Biochemist: The target is a four helix bundle protein from Nostocales: MNYAPINERTFEFAVRITKLCSYLDKQPGTPRLLAAQLFRSGTSIGANIEESRSAESDKDFVSKQSIALKEARETKYWLKLLVKSEIVPSEKIADMVDECEQLMRIIAKSIVTTKGKMKNN
The starting binder is a 78-residue minibinder: DELEELYEDWSDEELDEYIAQDEQLIEFALEELGIDPEEFDFDADPEDIDGSDDPEIREELIALVREYQALKRVRARR

Predicted starting complex, target first:
């Protein structure tokens, strides 16, 4: 398991998303269109995690983290669609799907932990 | 109810936002436990949740459902 801080992992994930999308963008038609969707959702995970680091309240933190979780779920959908549609071999992105799922678990846990703190305050 | 007291002075927007957040988290936890969300009763007693061999996720799911139900009750009184 990768023990790096969540913000570093989401940044590294965004780099991998960027490289995959650059590869797809060189192919006209459907791959390029899907790359645009994947790029937006895949890089938004880390962007929202980064925004949550400067949250003004626990409510604001949960809000930003919840957006990141939603973006991670959408990203997983696009990655699976690329494999199912045979645009990308599963071997090329299986590790990306696994990382996305791990990030979702970490983000969900962070939200639940913060919600617990809010109830005790 | 202590949870309802916590939420009584929240705005309608905050209540609606947190209800939606809890729905997302509950669905994710159900998926982790291998439970079909369409088969899950959001109104049932959360203590009756019979998850998997993953007690941490089960405990999180119970807490989320309790929060969800409290938020819904406060919202319904508006």
């Amino acid at each position: 398991m990768n023990y790096a801080p969540i913000n570093e992992r989401t940044f590294e994930f965004a780099v991998r998303i960027t490289k995959l999308c650059s590869y797809l963008d060189k192919q006209p038609g459907t791959p390029r269109l899907l790359a645009a969707q994947l790029f937006r959702s895949g890089t938004s995970i880390g962007a929202n995690i980064e925004e949550s680091r400067s949250a003004e309240s626990d409510k604001d933190f949960v809000s930003k983290q919840s957006i990141a979780l939603k973006e991670a779920r959408e990203t997983k959908y696009w990655l699976k669609l690329l494999v199912k549609s045979e645009i990308v071999p599963s071997e090329k992105i299986a590790d990306m799907v696994d990382e996305c799922e791990q990030l979702m678990r970490i983000i969900a846990k962070s939200i639940v932990t913060t919600k617990g703190k809010m109830k005790n305050n | 109810d202590e949870l309802e007291e916590l939420y009584e002075d929240w705005s309608d927007e905050e209540l609606d936002e947190y209800i939606a957040q809890d729905e997302q988290l509950i669905e994710f936890a159900l998926e982790e436990l291998g439970i079909d969300p369409e088969e899950f009763d959001f109104d049932a007693d959360p203590e009756d949740i019979d998850g998997s061999d993953d007690p941490e996720i089960r405990e999180e799911l119970i807490a989320l459902v309790r929060e969800y139900q409290a938020l819904k009750r406060v919202r319904a009184r508006r």
Where do they meet?

Structural biologist: On a helical face of the target, where lysines and arginines surround hydrophobic residues such as Val62, Leu69, Ile111 and Val112. All structures and outcomes here are predicted rather than measured. Substitutions are always in the binder, and their contact partners are in the target. A variant replaces the parent, the best design so far, only if it ranks higher.

Biochemist: What about E60R with E67K? In helix 3, Glu60 pairs with Lys109 and touches Val112, while Glu67 forms salt bridges with Lys115 and Lys119.

Structural biologist: Computed binding drops sharply, and no reliable complex emerges. Both charge reversals probably replace attraction to the target's lysines with repulsion.

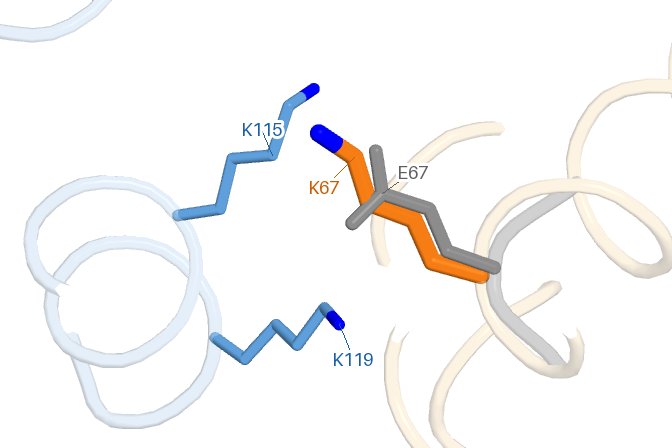
E67K overlaid on the parent's pose near target Lys115 and Lys119, with the old side chain gray, the new one orange and target residues blue. Here and below, any dashes link polar atoms that lie close in one sampled model; some don't hold up in repeat predictions, and the text doesn't count them.

Biochemist: And L6W, Q21G and L64Y? Leu6 in helix 1 touches Lys119, Gln21 in helix 2 touches Ser66, and Leu64 in helix 3 meets Val112.

Structural biologist: The variant ranks far lower. Trp6 adds Met118 and Tyr64 keeps Val112, but Gly21 hardly reaches Ser66. Glycine may also destabilize the helix, though no substitution is isolated.

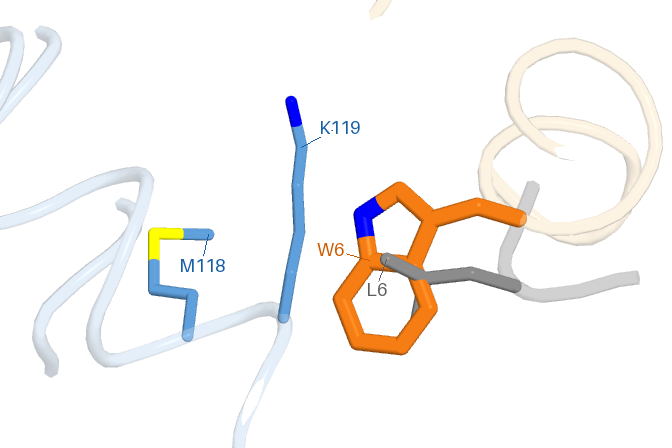
L6W beside target Met118 and Lys119.

Biochemist: Take E17Y, Q24F and E67D. In helix 2, Glu17 hydrogen-bonds to Ser63, and Gln24 lies against Leu69 and Lys70, bonding to the latter's backbone. Glu67 bridges its two lysines.

Structural biologist: They are expected to reduce affinity greatly, and the binder's placement becomes uncertain. Phenylalanine cannot make Gln24's hydrogen bond, and aspartate may fall short of the lysines.

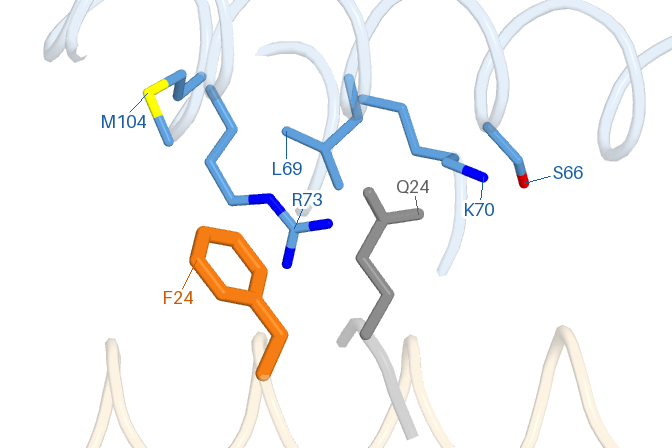
Q24F near target Ser66, Leu69 and Lys70.

Biochemist: What of Y7F, E14R and F28M? Tyr7 grazes Lys119, Glu14 pairs with Lys59, and Phe28 in helix 2 rests on Met104, Arg105 and Ala108.

Structural biologist: Computed binding goes far down, with no dependable pose. Arg14 could repel Lys59, and methionine lacks the ring's broad surface.

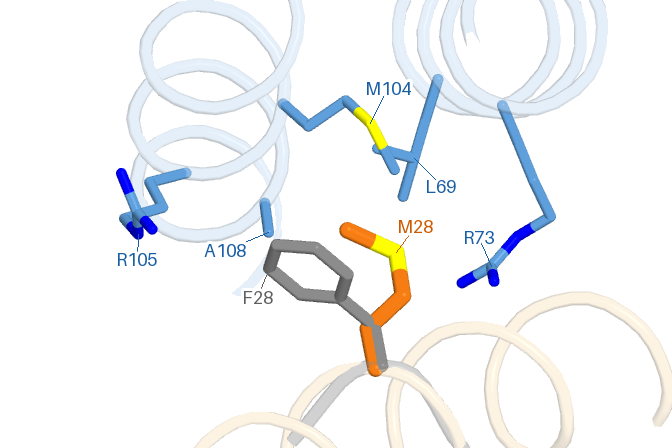
F28M overlaid on the parent's pose near target Met104, Arg105 and Ala108.

Biochemist: Suppose F28T comes with E60L, changing that same ring and the partner of Lys109.

Structural biologist: It ranks much lower. Thr28 hydrogen-bonds to Arg73 but leaves the Met104 patch, while Leu60 keeps Val112 without the salt bridge. One hydrogen bond apparently cannot repay those losses.

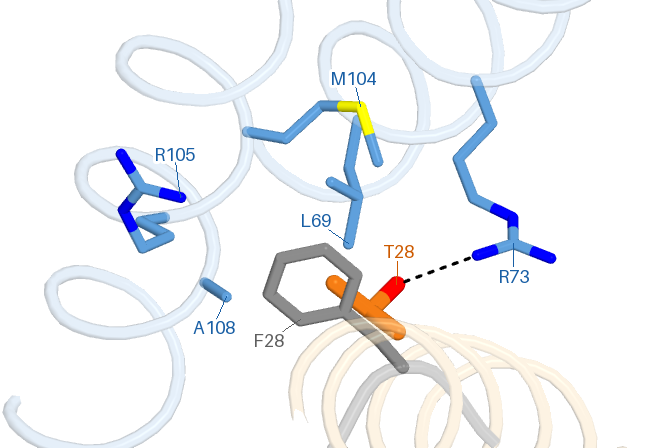
F28T near target Arg73, Met104 and Ala108.

Biochemist: How about E14L, Y18E and D22E, all in helix 2? Glu14 pairs with Lys59 and Asp22 with Lys115. Tyr18 contacts Lys59, Val62 and Met118, and hydrogen-bonds to Lys59's backbone.

Structural biologist: Predicted affinity falls steeply, and the complex is poorly defined. Leucine cannot form a salt bridge, and Glu18 would put charge against hydrophobic side chains.

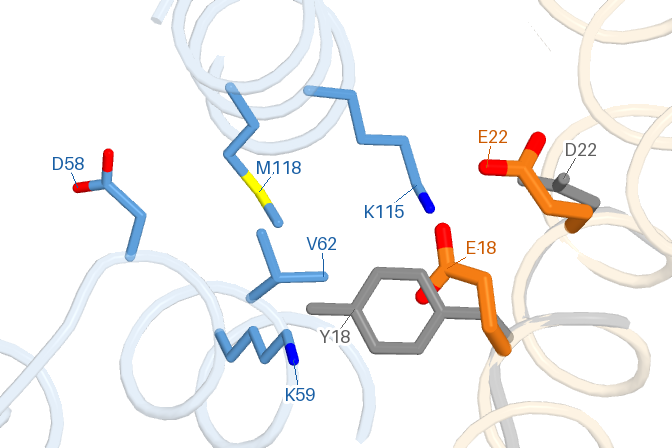
Y18E and D22E overlaid on the parent's pose near target Lys59, Val62, Lys115 and Met118.

Biochemist: Consider Q24N, L25H and A63Q. Gln24 holds Lys70's backbone, Leu25 nestles against Ala108, Ile111 and Lys115, and Ala63 in helix 3 brushes Lys119.

Structural biologist: This ranks far lower, without a trustworthy pose. Asparagine may be too short for the backbone bond, and histidine too polar for Leu25's surroundings.

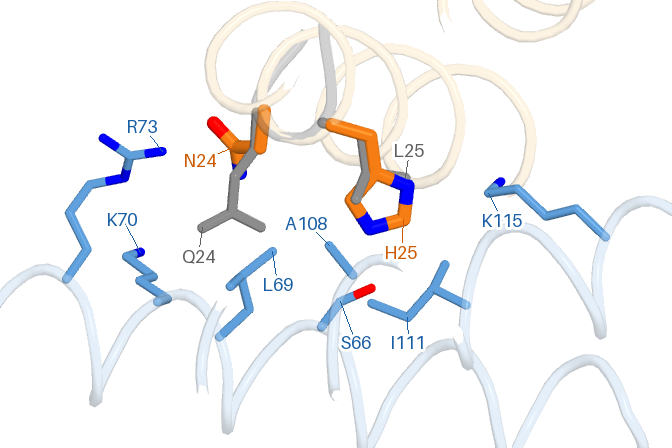
L25H and Q24N overlaid on the parent's pose near target Lys70, Ala108 and Ile111.

Biochemist: And L61A, A63S and K72R in helix 3? Ala63 brushes Lys119, while the other two have no consistent partner.

Structural biologist: Computed binding goes up, and this becomes the parent. The binder's Ser63 still only skims Lys119, and Ala61 and Arg72 make no lasting contact. Glu60 switches from Lys109 to Arg105, perhaps through a small shift in the helix, but the contacts don't clearly explain the gain.

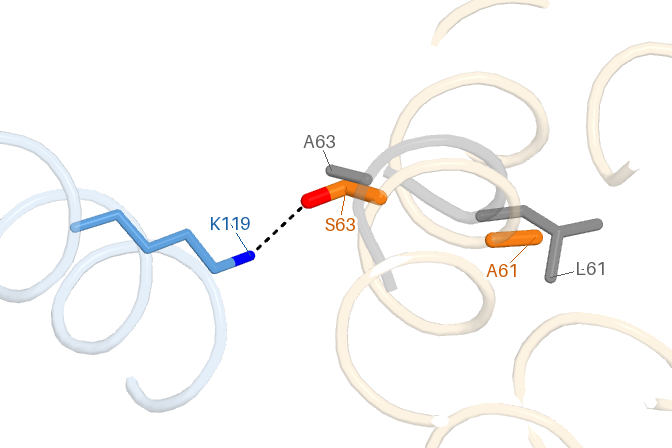
A63S and L61A, with target Lys119.

Biochemist: What about Q24W with L25D? Gln24 now bonds to the backbones of Ser66 and Lys70, and Leu25 touches Leu69, Ala108 and Ile111.

Structural biologist: The pair is expected to reduce affinity severely, and no clear binding mode appears. Tryptophan probably cannot reproduce those bonds, and burying aspartate among hydrophobic residues would be costly.

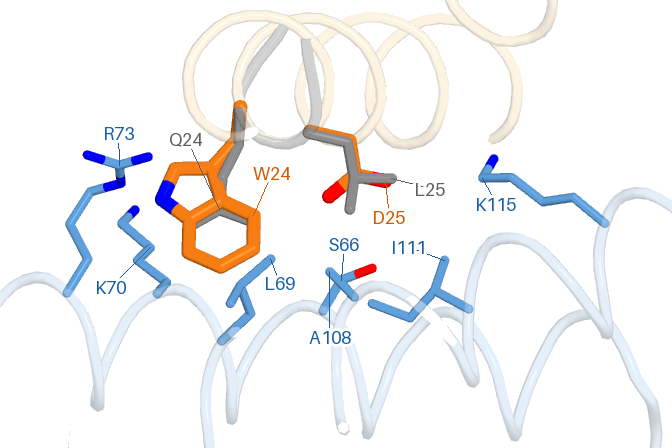
Q24W and L25D overlaid on the parent's pose near target Ser66, Leu69, Lys70 and Ile111.

Biochemist: Take E60W and E67Y. Glu60 pairs with Arg105 and touches Val112, and Glu67 with Lys115 and Lys119.

Structural biologist: The variant ranks lower. Trp60 spreads over Ala108, Lys109 and Val112, and Tyr67 leans on Lys115. That packing may partly offset the lost salt bridges.

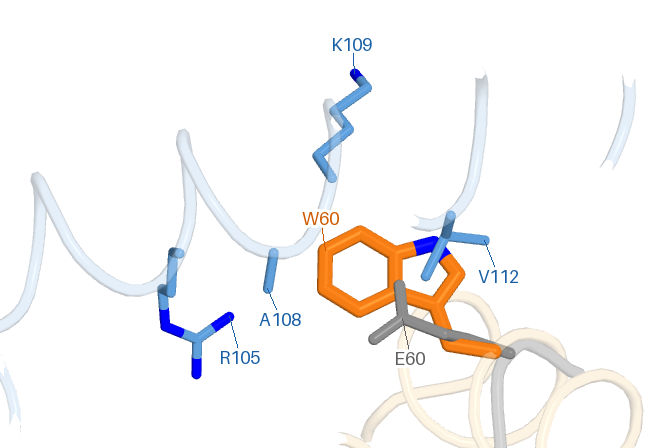
E60W near target Ala108, Lys109 and Val112.

Biochemist: And Y18W with F42W? Tyr18 covers Lys59, Val62 and Met118 and makes its backbone bond. Phe42, in a loop, has no regular partner.

Structural biologist: They are expected to enhance affinity, and both carry forward into the new parent. Trp18 loses the hydrogen bond but keeps that packing and adds Lys115, which also gains a hydrogen bond from Gln21. Trp42 stays off the interface. The larger ring at 18 plausibly covers the patch better, though its effect isn't isolated.

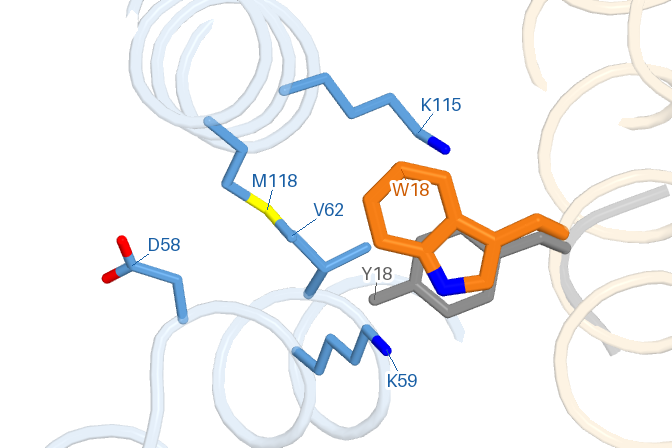
Y18W among target Lys59, Val62, Lys115 and Met118.

Biochemist: What of D22W, F28W and E32D in helix 2? Asp22 pairs with Lys115, Phe28 sits on the Met104 patch, and Glu32 pairs with Arg105.

Structural biologist: Computed binding goes far down, leaving the pose unresolved. Trp22 cannot make the salt bridge, and Trp28 may be too bulky.

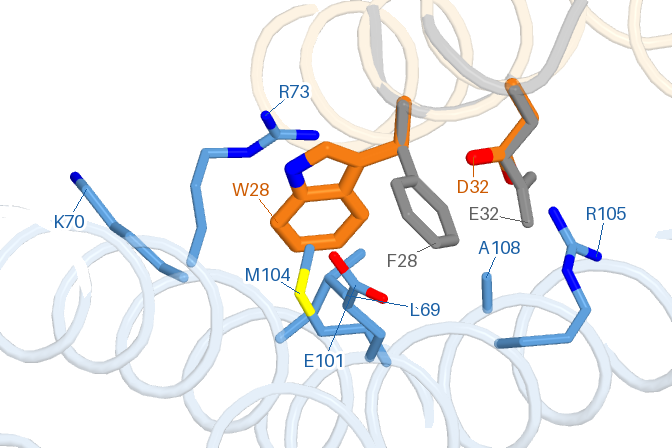
F28W and E32D overlaid on the parent's pose near target Met104, Arg105 and Ala108.

Biochemist: Suppose E32D comes with E60K. Both glutamates pair with Arg105.

Structural biologist: It ranks far lower. Asp32 retains its bridge, but Lys60 loses steady contact, and the binder's Glu56 parts from Lys109. Repulsion at 60 is the likelier cause.

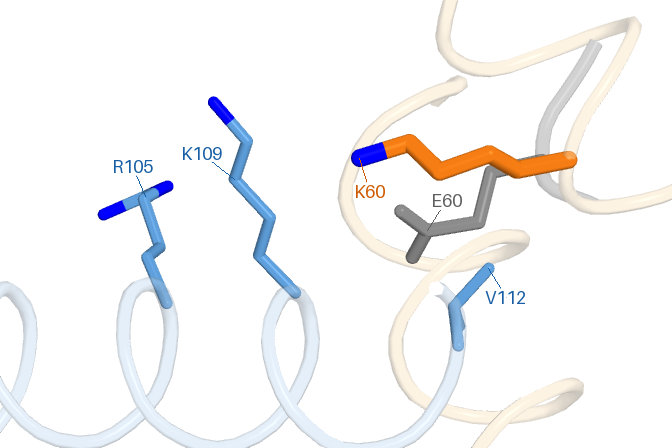
E60K near target Arg105, Lys109 and Val112.

Biochemist: And E60K with L6I, where Leu6 touches Lys119?

Structural biologist: Predicted affinity again drops sharply. Ile6 keeps Lys119 and Lys60 touches Val112, but the bridges from positions 56 and 60 vanish. Both variants carrying E60K fare alike, which points to that charge reversal.

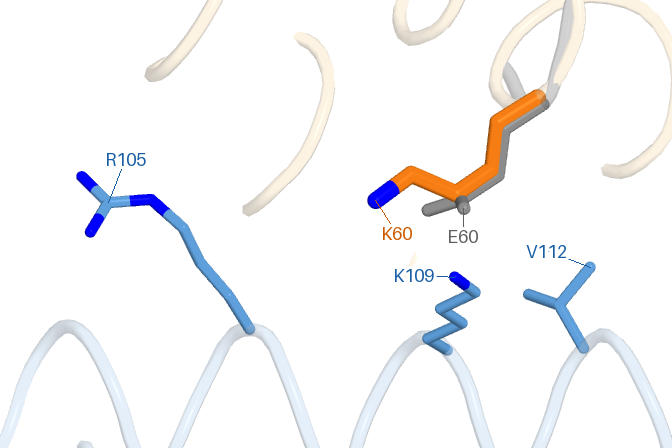
E60K beside target Arg105, Lys109 and Val112.

Biochemist: Consider E14Y, F28W and E67W. The glutamates pair with Lys59, Lys115 and Lys119, and Phe28 covers Met104 and Ala108.

Structural biologist: The variant ranks much lower and has no convincing placement. The rings cannot replace the salt bridges, and crowding at 28 may contribute.

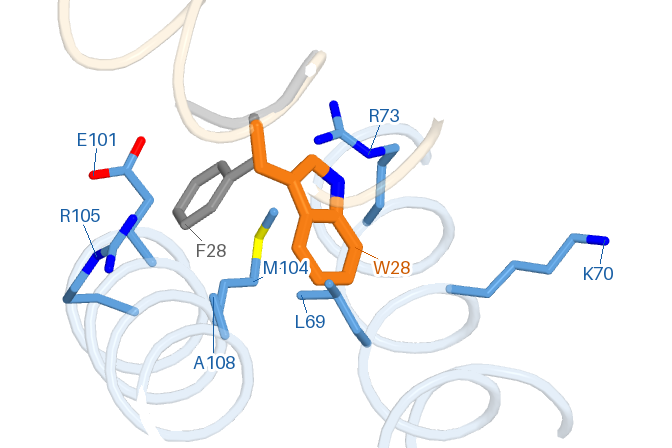
F28W overlaid on the parent's pose near target Met104, Arg105 and Ala108.

Biochemist: How about Q21E with E60A? Gln21 touches Ser66 and hydrogen-bonds to Lys115, while Glu60 pairs with Arg105.

Structural biologist: Computed binding goes down steeply. Glu21 keeps Ser66 but, despite its charge, doesn't pair with Lys115. Ala60 retains only Val112. Moving an acid elsewhere apparently doesn't replace its bridge.

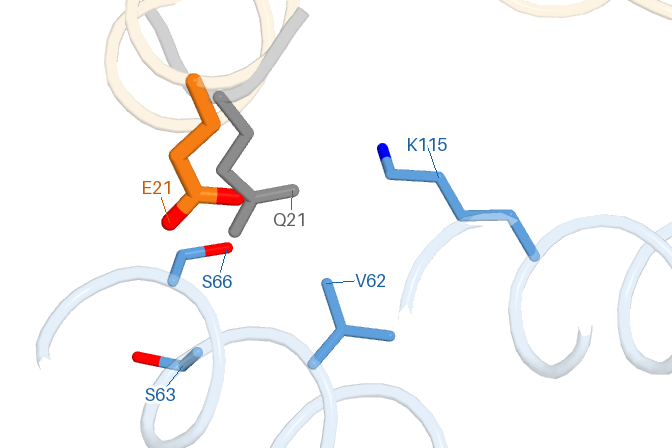
Q21E near target Ser66 and Lys115.

Biochemist: And F28M, E32W and E67Q? Phe28 and Glu32 both meet Arg105, and Glu67 bridges Lys115 and Lys119.

Structural biologist: They are expected to reduce affinity greatly. Met28 keeps Met104 but shifts toward Leu69 and Arg73. Trp32 lies against Arg105 and hydrogen-bonds to Glu101, while Gln67 scarcely reaches its lysines. The lost charge pairs probably outweigh the new contacts.

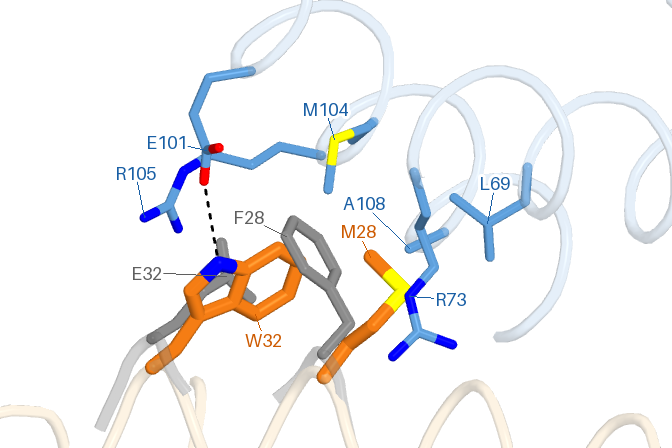
F28M and E32W near target Arg73, Glu101, Met104 and Arg105.

Biochemist: What about W10D with S63Y? Trp10, in a loop, rests on Lys59, and the binder's Ser63 skims Lys119.

Structural biologist: This ranks far lower. Asp10 pairs with Lys59, but Glu14 loses that bridge. Tyr63 touches Lys115 and bonds to its backbone, while Trp18 loses contact with it. The new interactions seem to displace existing ones.

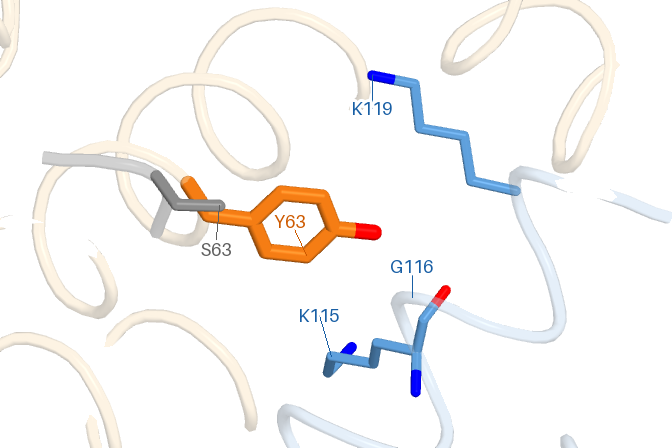
S63Y near target Lys115, Gly116 and Lys119.

Biochemist: Take E27V, F28Y and L64F. Glu27 grazes Arg73, Phe28 covers Met104, Arg105 and Ala108, and Leu64 meets Val112.

Structural biologist: Computed binding falls a long way. Val27 and Phe64 keep much the same contacts, while Tyr28 trades Arg105 for Leu69 and Arg73. The binder's Gln21 loses its bond to Lys115, and Gln24 its bond to Ser66. The added hydroxyl may nudge helix 2, but that is uncertain.

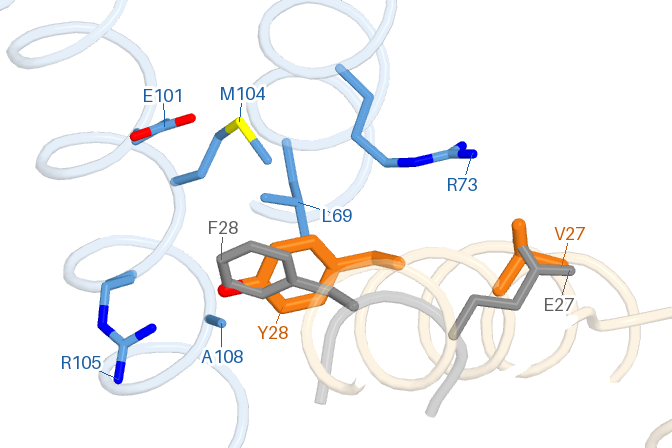
F28Y and E27V near target Leu69, Arg73, Met104 and Ala108.

Biochemist: Which design ranks highest overall?

Structural biologist: The one carrying Y18W, F42W, L61A, A63S and K72R, which ranks far above the start and has a confidently predicted interface: DELEELYEDWSDEELDEWIAQDEQLIEFALEELGIDPEEFDWDADPEDIDGSDDPEIREEAISLVREYQALRRVRARR

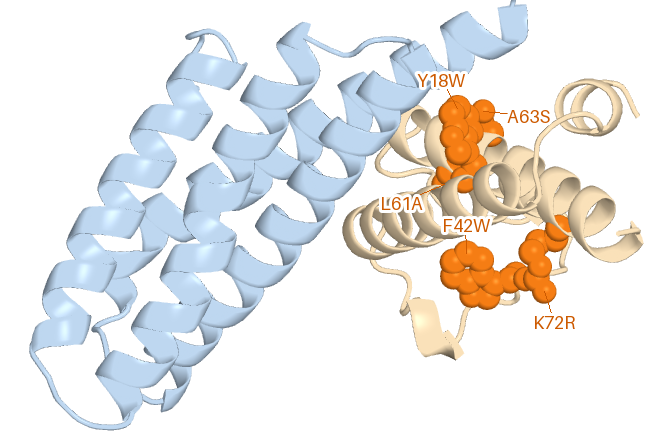
The final complex, with the target pale blue, the binder pale orange and side chains that differ from the start as orange spheres.

Biochemist: So what does this target want from a binder?

Structural biologist: The predictions favor a hydrophobic center flanked by acids. On binder helix 2, that means a large aromatic at 18 over target Val62 and Met118, leucine at 25 against Ile111, and phenylalanine at 28 on Met104 and Ala108. Glutamines at 21 and 24 supply hydrogen bonds, and Leu64 on helix 3 covers Val112.

Around them, the binder's Glu14, Asp22, Glu31, Glu32, Glu56, Glu60 and Glu67 pair with the target's lysines and arginines. Every variant altering Glu14, Gln24, Leu25, Phe28, Glu60 or Glu67 ranks lower, although substitutions come in groups, so individual blame is inferred. The predictions argue against reversing or removing those charges, putting polar residues in the hydrophobic center, and adding bulk at the expense of an existing salt bridge.